# Nanobody loops against NuoE

The target is bacterial NADH-quinone oxidoreductase subunit NuoE.

Target sequence: MLPEQIRAELEIRIAEADHPQELAVDVMLAFQEAAGYLSERALETAAAMLKMHSLEIEEIATFYTFIYREPVGRNVIHVCDSVICWLDGSESLMDYICRKLGIAPGQTTADGKFTLLPACCLGYCDRSPAMMINRKVYGHLSRDRIDDILARFEREEPA

Starting nanobody, numbered sequentially rather than by an antibody scheme: QVQLVESGGGLVQAGGSLRLSCAASGLIISLLYLGWFRQAPGKEREFVAAIYISGSTYYADSVKGRFTISRDNSKNTQYLQMNSLKPEDTAVYYCAAGEGPFSRRREDYDYWGQGTQVTVSS

The two are predicted to dock like this:
């Protein structure tokens, strides 16, 4: 369920738009921000608000890698899984982060702080090895740098 | 390391035009809400324009019809085209980017540029 102020603002934006269906991503992200992920019920509600068929809005949701259809942790890490994202000749970025966090790809840490997702391409191959945390890109990664970055997120308290 | 760097500011005569640019590094702007704010001396920073992830654009009433926000995702750069400039448009202009679905308040944006001065003479 959306907070009342957010719903009111979205309804205004939808009413003002020449093509309200273009706001599908924005509406879905508002539901995701409120609940942590985009549930089936939230997606159906978004479709109704935009006067879209469920299949239309579902197709859009699957196009965007930052729309999560299942519960995720507080911080979502997208790791490039291309052959150029290696820390050295013997360990991939994904393998190191999996070991560091104690989880497999697609899983969430026991404390709920991190979810680890593979990504096909982050568009930052010139900065490899690279990962994205909550839409911020970190490049030229080393084990030390990864540890420092993750430690910063570990120190953040729940709101 | 995240950076937003504005350019294109300067002195222009009333009725003239300027195009501001904001190049991003450390961010993927196609995944973010983008905006421009401005601050005149002694005043609060105020919203100017935003472009949502969807590409939808929103403008402050004082600039509608005169200013246009846009982006070029391949260059990771957003733009503010400012036409029919008036002396009251004189301010430091800041580009901004945010992860939330909101666009008009300063607190809705997580990343900010250093600002570029725009001065409109009569």

All structures and outcomes here are computed rather than measured, so read each effect on binding as a prediction.

## CDR3 and the target's helices

Problem: What do E99W and P101Y in the binder's CDR3 do?

Solution: Predicted affinity falls, and the starting design remains the baseline. There, binder E99 lies against target R135 and hydrogen-bonds to it through the backbone, while binder P101 meets target A30. The aromatic replacements may be too bulky, but the variant's placement is too uncertain to tell.

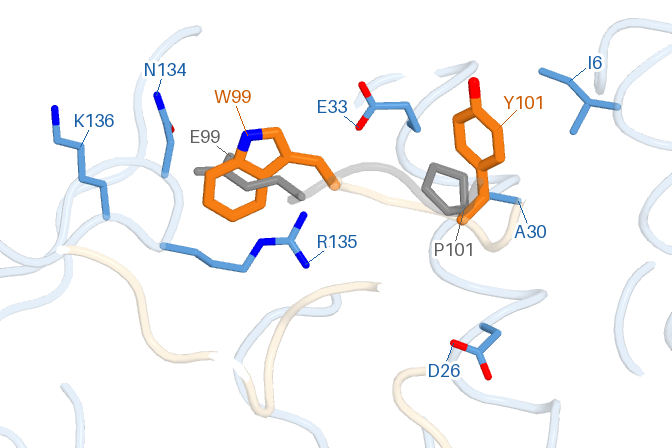
Binder edits E99W and P101Y, with old side chains gray, new ones orange, and target residues including A30, E33 and R135 blue. Each close-up shows one of several predicted models, with close polar atoms joined by dashes; the discussion ignores those that don't recur across predictions.

Problem: How does G100S, also in CDR3, fare alone?

Solution: It ranks far better and becomes the baseline. Glycine has no stable target contact, whereas serine hydrogen-bonds to target E33. A small hydroxyl suits a carboxylate, and this gain appears to outweigh the lost backbone bond from binder E99 to target R135.

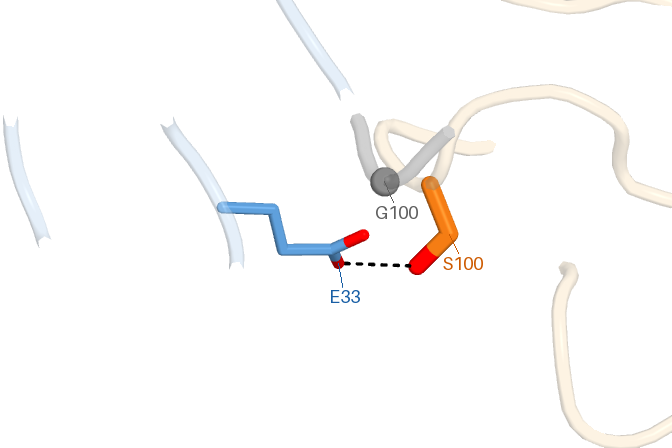
Binder edit G100S with target E33.

Problem: What follows from P101S and F102R, further along the loop?

Solution: Computed binding goes down sharply, so neither is kept. The serine retains proline's contact with target A30 and adds hydrogen bonds to E33. However, binder F102 nestles among target L10, R13, L23, D26 and V27, while arginine reaches only I6. Losing that aromatic packing plausibly costs more than serine supplies.

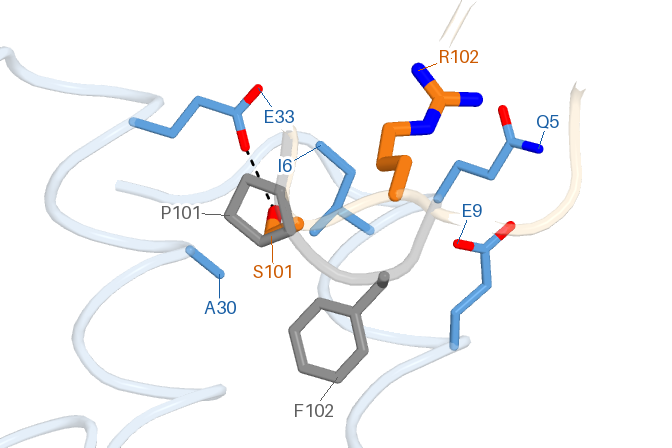
P101S and F102R with target I6, E9, A30 and E33, the old binder laid onto the new pose.

## The CDR2 and CDR3 surfaces

Problem: What happens with Y58E in CDR2 and Y111D in CDR3?

Solution: Predicted affinity rises, and both edits join the baseline. Binder Y58 only grazes the target, whereas glutamate forms a salt bridge with target R13. Binder Y111 rests against target K136, and aspartate turns that contact into a salt bridge. Both acids complement basic partners, though their separate contributions are unknown.

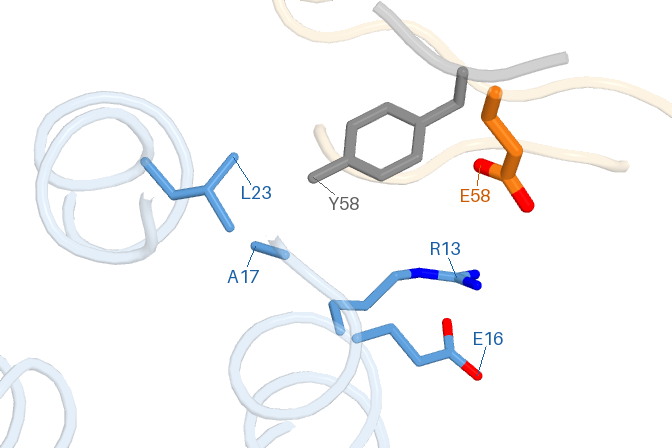
Binder edit Y58E with target R13, E16, A17 and L23.

Problem: How does the design respond to S54Y in CDR2 with S100R?

Solution: The modelled interface deteriorates greatly, and the baseline stands. Binder position 54 trades hydrogen bonds to target D26 for packing against V25. At binder position 100, a salt bridge replaces the hydrogen bond to target E33. Small hydroxyls may fit these acids better than large side chains, even an oppositely charged one.

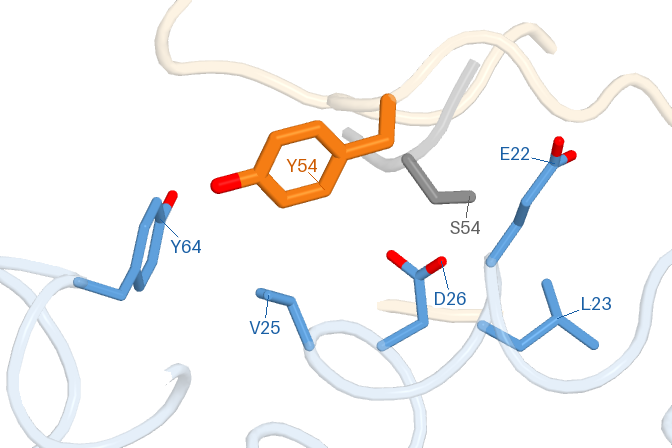
Binder edit S54Y with target L23, V25 and D26.

Problem: What is the effect of shortening side chains with I53A and E99S?

Solution: The pair is predicted to be strongly deleterious and is dropped. In the baseline, binder I53 touches target Y64 and binder E99 leans on target R135. Shorter side chains could forfeit that packing, but no reliable pose is available to confirm it.

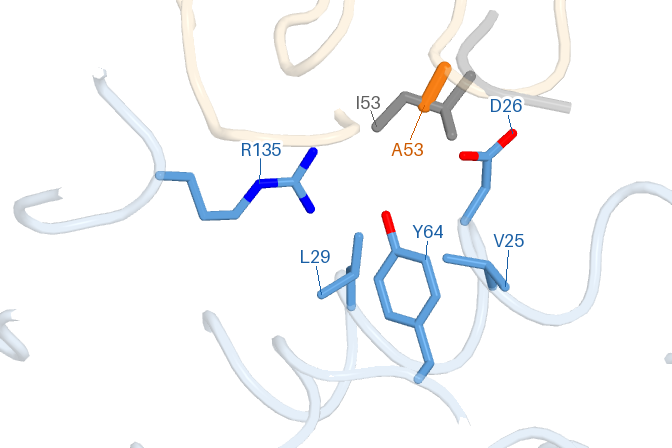
Binder edit I53A with target V25, D26 and Y64.

## CDR1 and the neighbouring loops

Problem: Where do I28T in CDR1 and R104P in CDR3 leave the design?

Solution: It ranks far worse, leaving the baseline unchanged. Binder I28 sits against target Y124, M132 and V137; threonine keeps only Y124, adding a hydrogen bond to it. Proline loses arginine's faint contact with target R13, and binder E58 loses its salt bridge there. Reduced hydrophobic contact or a constrained CDR3 backbone could be responsible.

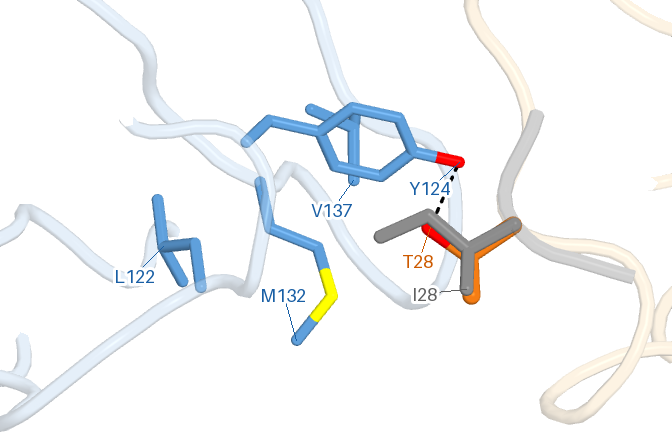
Binder edit I28T with target Y124, M132 and V137.

Problem: What if R104P is paired with S56R in CDR2?

Solution: Predicted affinity falls steeply, and both are discarded. The new arginine presses against target L23, which serine only brushes, while binder P104 again lacks a steady partner. Its presence in both trials makes the proline a suspect, although neither isolates it.

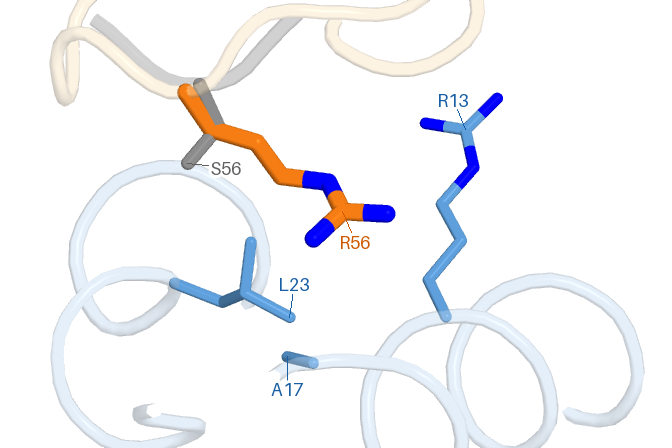
Binder edit S56R with target R13, A17 and L23.

Problem: What comes of Y33H in CDR1 together with Y52L in CDR2?

Solution: Computed binding goes down by a wide margin, so the baseline holds. Binder Y33 both touches and hydrogen-bonds to target D26, whereas the shorter histidine makes no lasting contact. Leucine at binder position 52 keeps target D26 but loses L23. The missing tyrosine bond is a plausible cause.

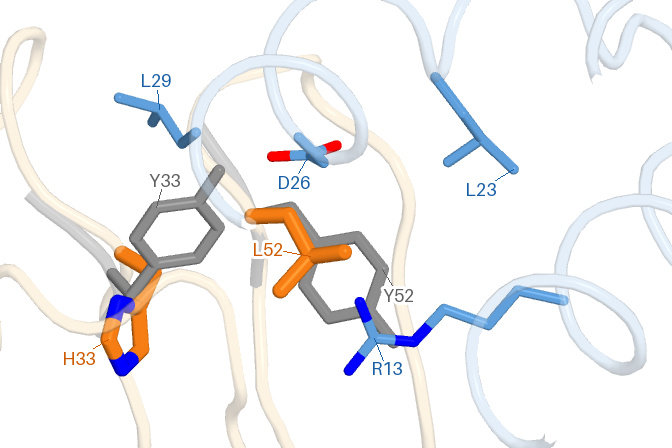
Binder edits Y33H and Y52L with target R13, L23, D26 and L29.

Problem: How do L27G in CDR1 and E99D compare with the baseline?

Solution: Together they are predicted to be neutral, and they are not carried forward. Glycine gives up leucine's packing against target K136. Aspartate exchanges packing against target R135 for a backbone hydrogen bond and sits near the like-charged target E33. A new salt bridge from binder D110 to target K136 may offset the costs.

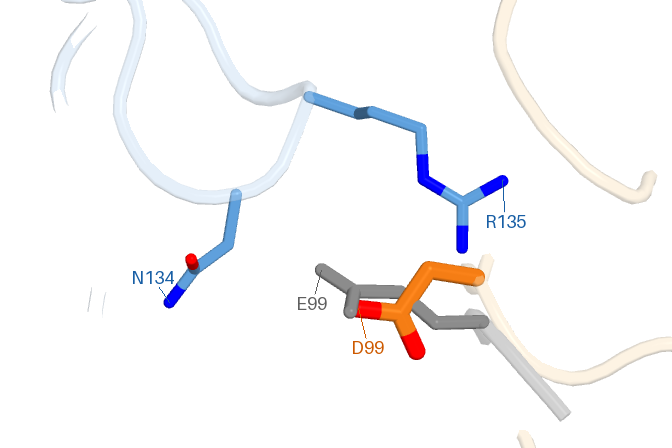
Binder edit E99D with target N134 and R135.

## From the target's helices to its R135 loop

Problem: What happens when Y52L is combined with P101S?

Solution: The modelled interface improves, and both enter the baseline. Binder L52 contacts target R13 and D26, where tyrosine meets L23 and D26. Binder S101 preserves packing against target L29 and A30, adding backbone hydrogen bonds to R13 and E33 and a side-chain bond to E33. These gains may outweigh losses such as the backbone bond between binder G26 and target V137. The result also suggests that F102R and Y33H drive the earlier setbacks, though the backgrounds differ.

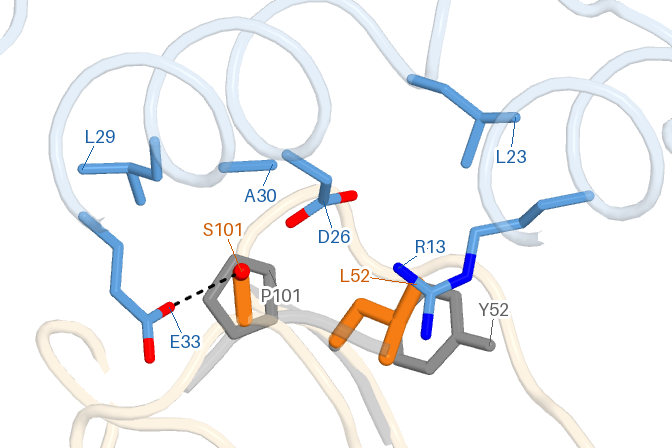
Binder edits Y52L and P101S with target R13, D26, L29, A30 and E33.

Problem: What do F102Y and D111N in CDR3 bring?

Solution: The variant ranks far worse and is set aside. In this baseline, binder F102 lies against target I6 and E9, and binder D111 pairs with target K136. Asparagine cannot form that salt bridge, and tyrosine adds a hydroxyl to accommodate. Without a trustworthy pose, either explanation is tentative.

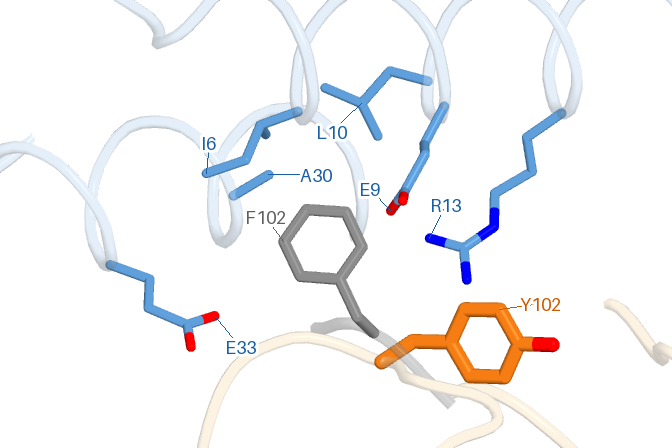
F102Y with target I6, E9 and L10, the variant laid onto the earlier design's pose.

Problem: What does E99D do by itself?

Solution: Predicted affinity falls sharply, so glutamate stays. Binder E99 lies along target R135, bonding through its own backbone and also to the arginine's backbone. Aspartate retains only the bond from its own backbone. With charge unchanged, reach seems to matter. The earlier neutral result includes L27G and starts from a baseline where E99 lacks these bonds, perhaps leaving less to lose.

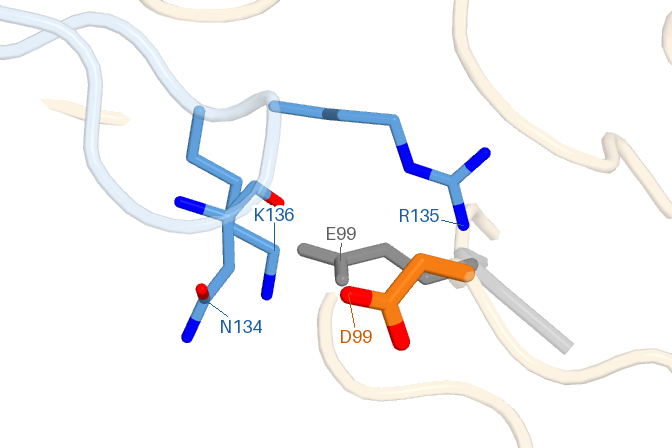
Binder edit E99D with target N134, R135 and K136.

Problem: How do L52Y and I53L in CDR2 fare?

Solution: Computed binding goes down, and neither is adopted. Binder position 52 still meets target R13 and D26, and position 53 still meets target V25, D26 and F66, so their own contacts do not explain the result. Elsewhere, binder S101 and S103 lose hydrogen bonds to target R13, suggesting an indirect cost.

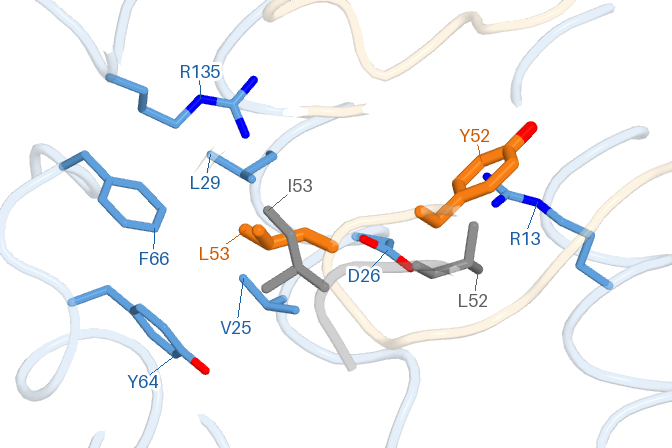
Binder edits L52Y and I53L with target R13, V25, D26 and F66.

Problem: What results from I28W in CDR1 with S100R?

Solution: The modelled interface deteriorates severely, and the baseline is retained. Tryptophan loses isoleucine's contact with target V137 and finds no stable replacement. The pose shifts, and instead of bonding to target E33 as serine does, arginine meets target N75 and N134, near the like-charged R74. Added bulk at either site may displace the binder.

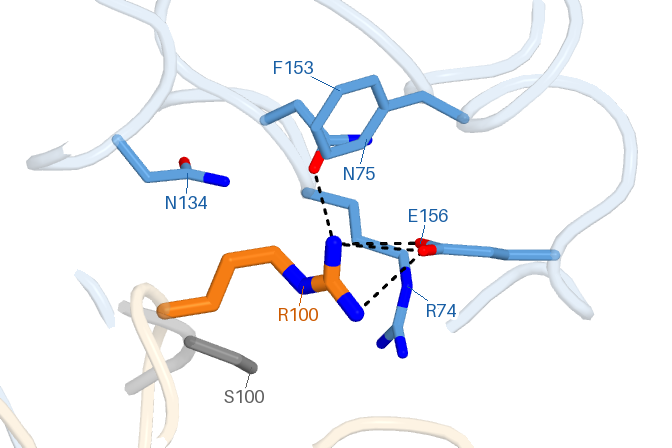
S100R with target R74, N75 and N134, the old binder laid onto the new pose.

Problem: What if L52N accompanies E99D?

Solution: This pair is predicted to be highly deleterious and is not kept. The variant cannot be placed with confidence. Asparagine may weaken leucine's packing against target R13 and D26, but E99D alone already carries a large penalty, so the role of L52N is unresolved.

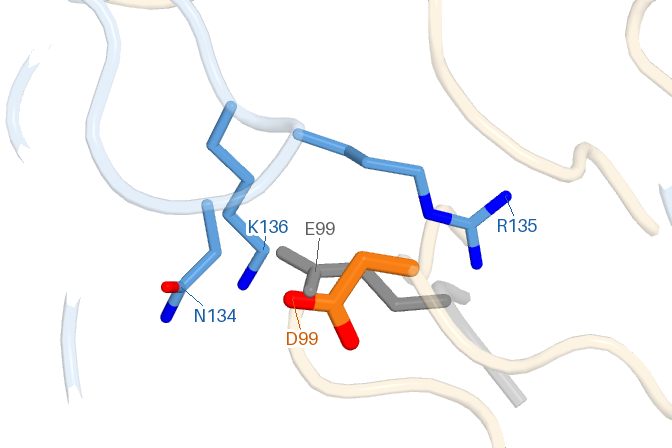
Binder edit E99D with target residues N134, R135 and K136.

## The whole interface

The best design carries Y52L, Y58E, G100S, P101S and Y111D. It ranks far better than the start, and its interface is predicted with confidence.

Final sequence: QVQLVESGGGLVQAGGSLRLSCAASGLIISLLYLGWFRQAPGKEREFVAAILISGSTEYADSVKGRFTISRDNSKNTQYLQMNSLKPEDTAVYYCAAGESSFSRRREDYDDWGQGTQVTVSS

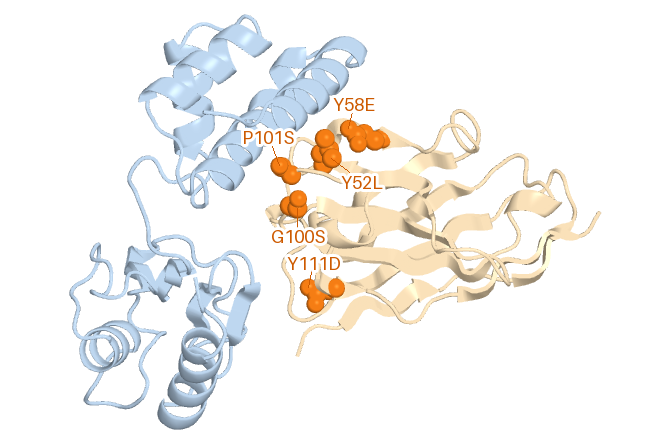
The final complex, with the target pale blue, the binder pale orange and side chains that differ from the start as orange spheres.

The predictions favor hydroxyl groups facing the target's acids: binder S100 and S101 at target E33, and binder Y33 and S54 at target D26. Only G100S shows its benefit in isolation. They also favor acids facing the target's bases, with binder E58 at target R13, binder D111 at target K136 and, in the final setting, the full length of binder E99 along target R135.

Hydrophobic side chains complete the modelled interface. Binder I28 meets target V137, binder L31 and I53 meet target F66, binder L52 lies against target R13 and D26, and binder F102 covers target I6 and E9.

Mostly on the evidence of paired edits, the predictions disfavor bulky replacements at binder positions 54 and 100, proline at 104, shortening E99 in the final design, removing the charge of D111, and replacing I28, Y33, I53 or F102.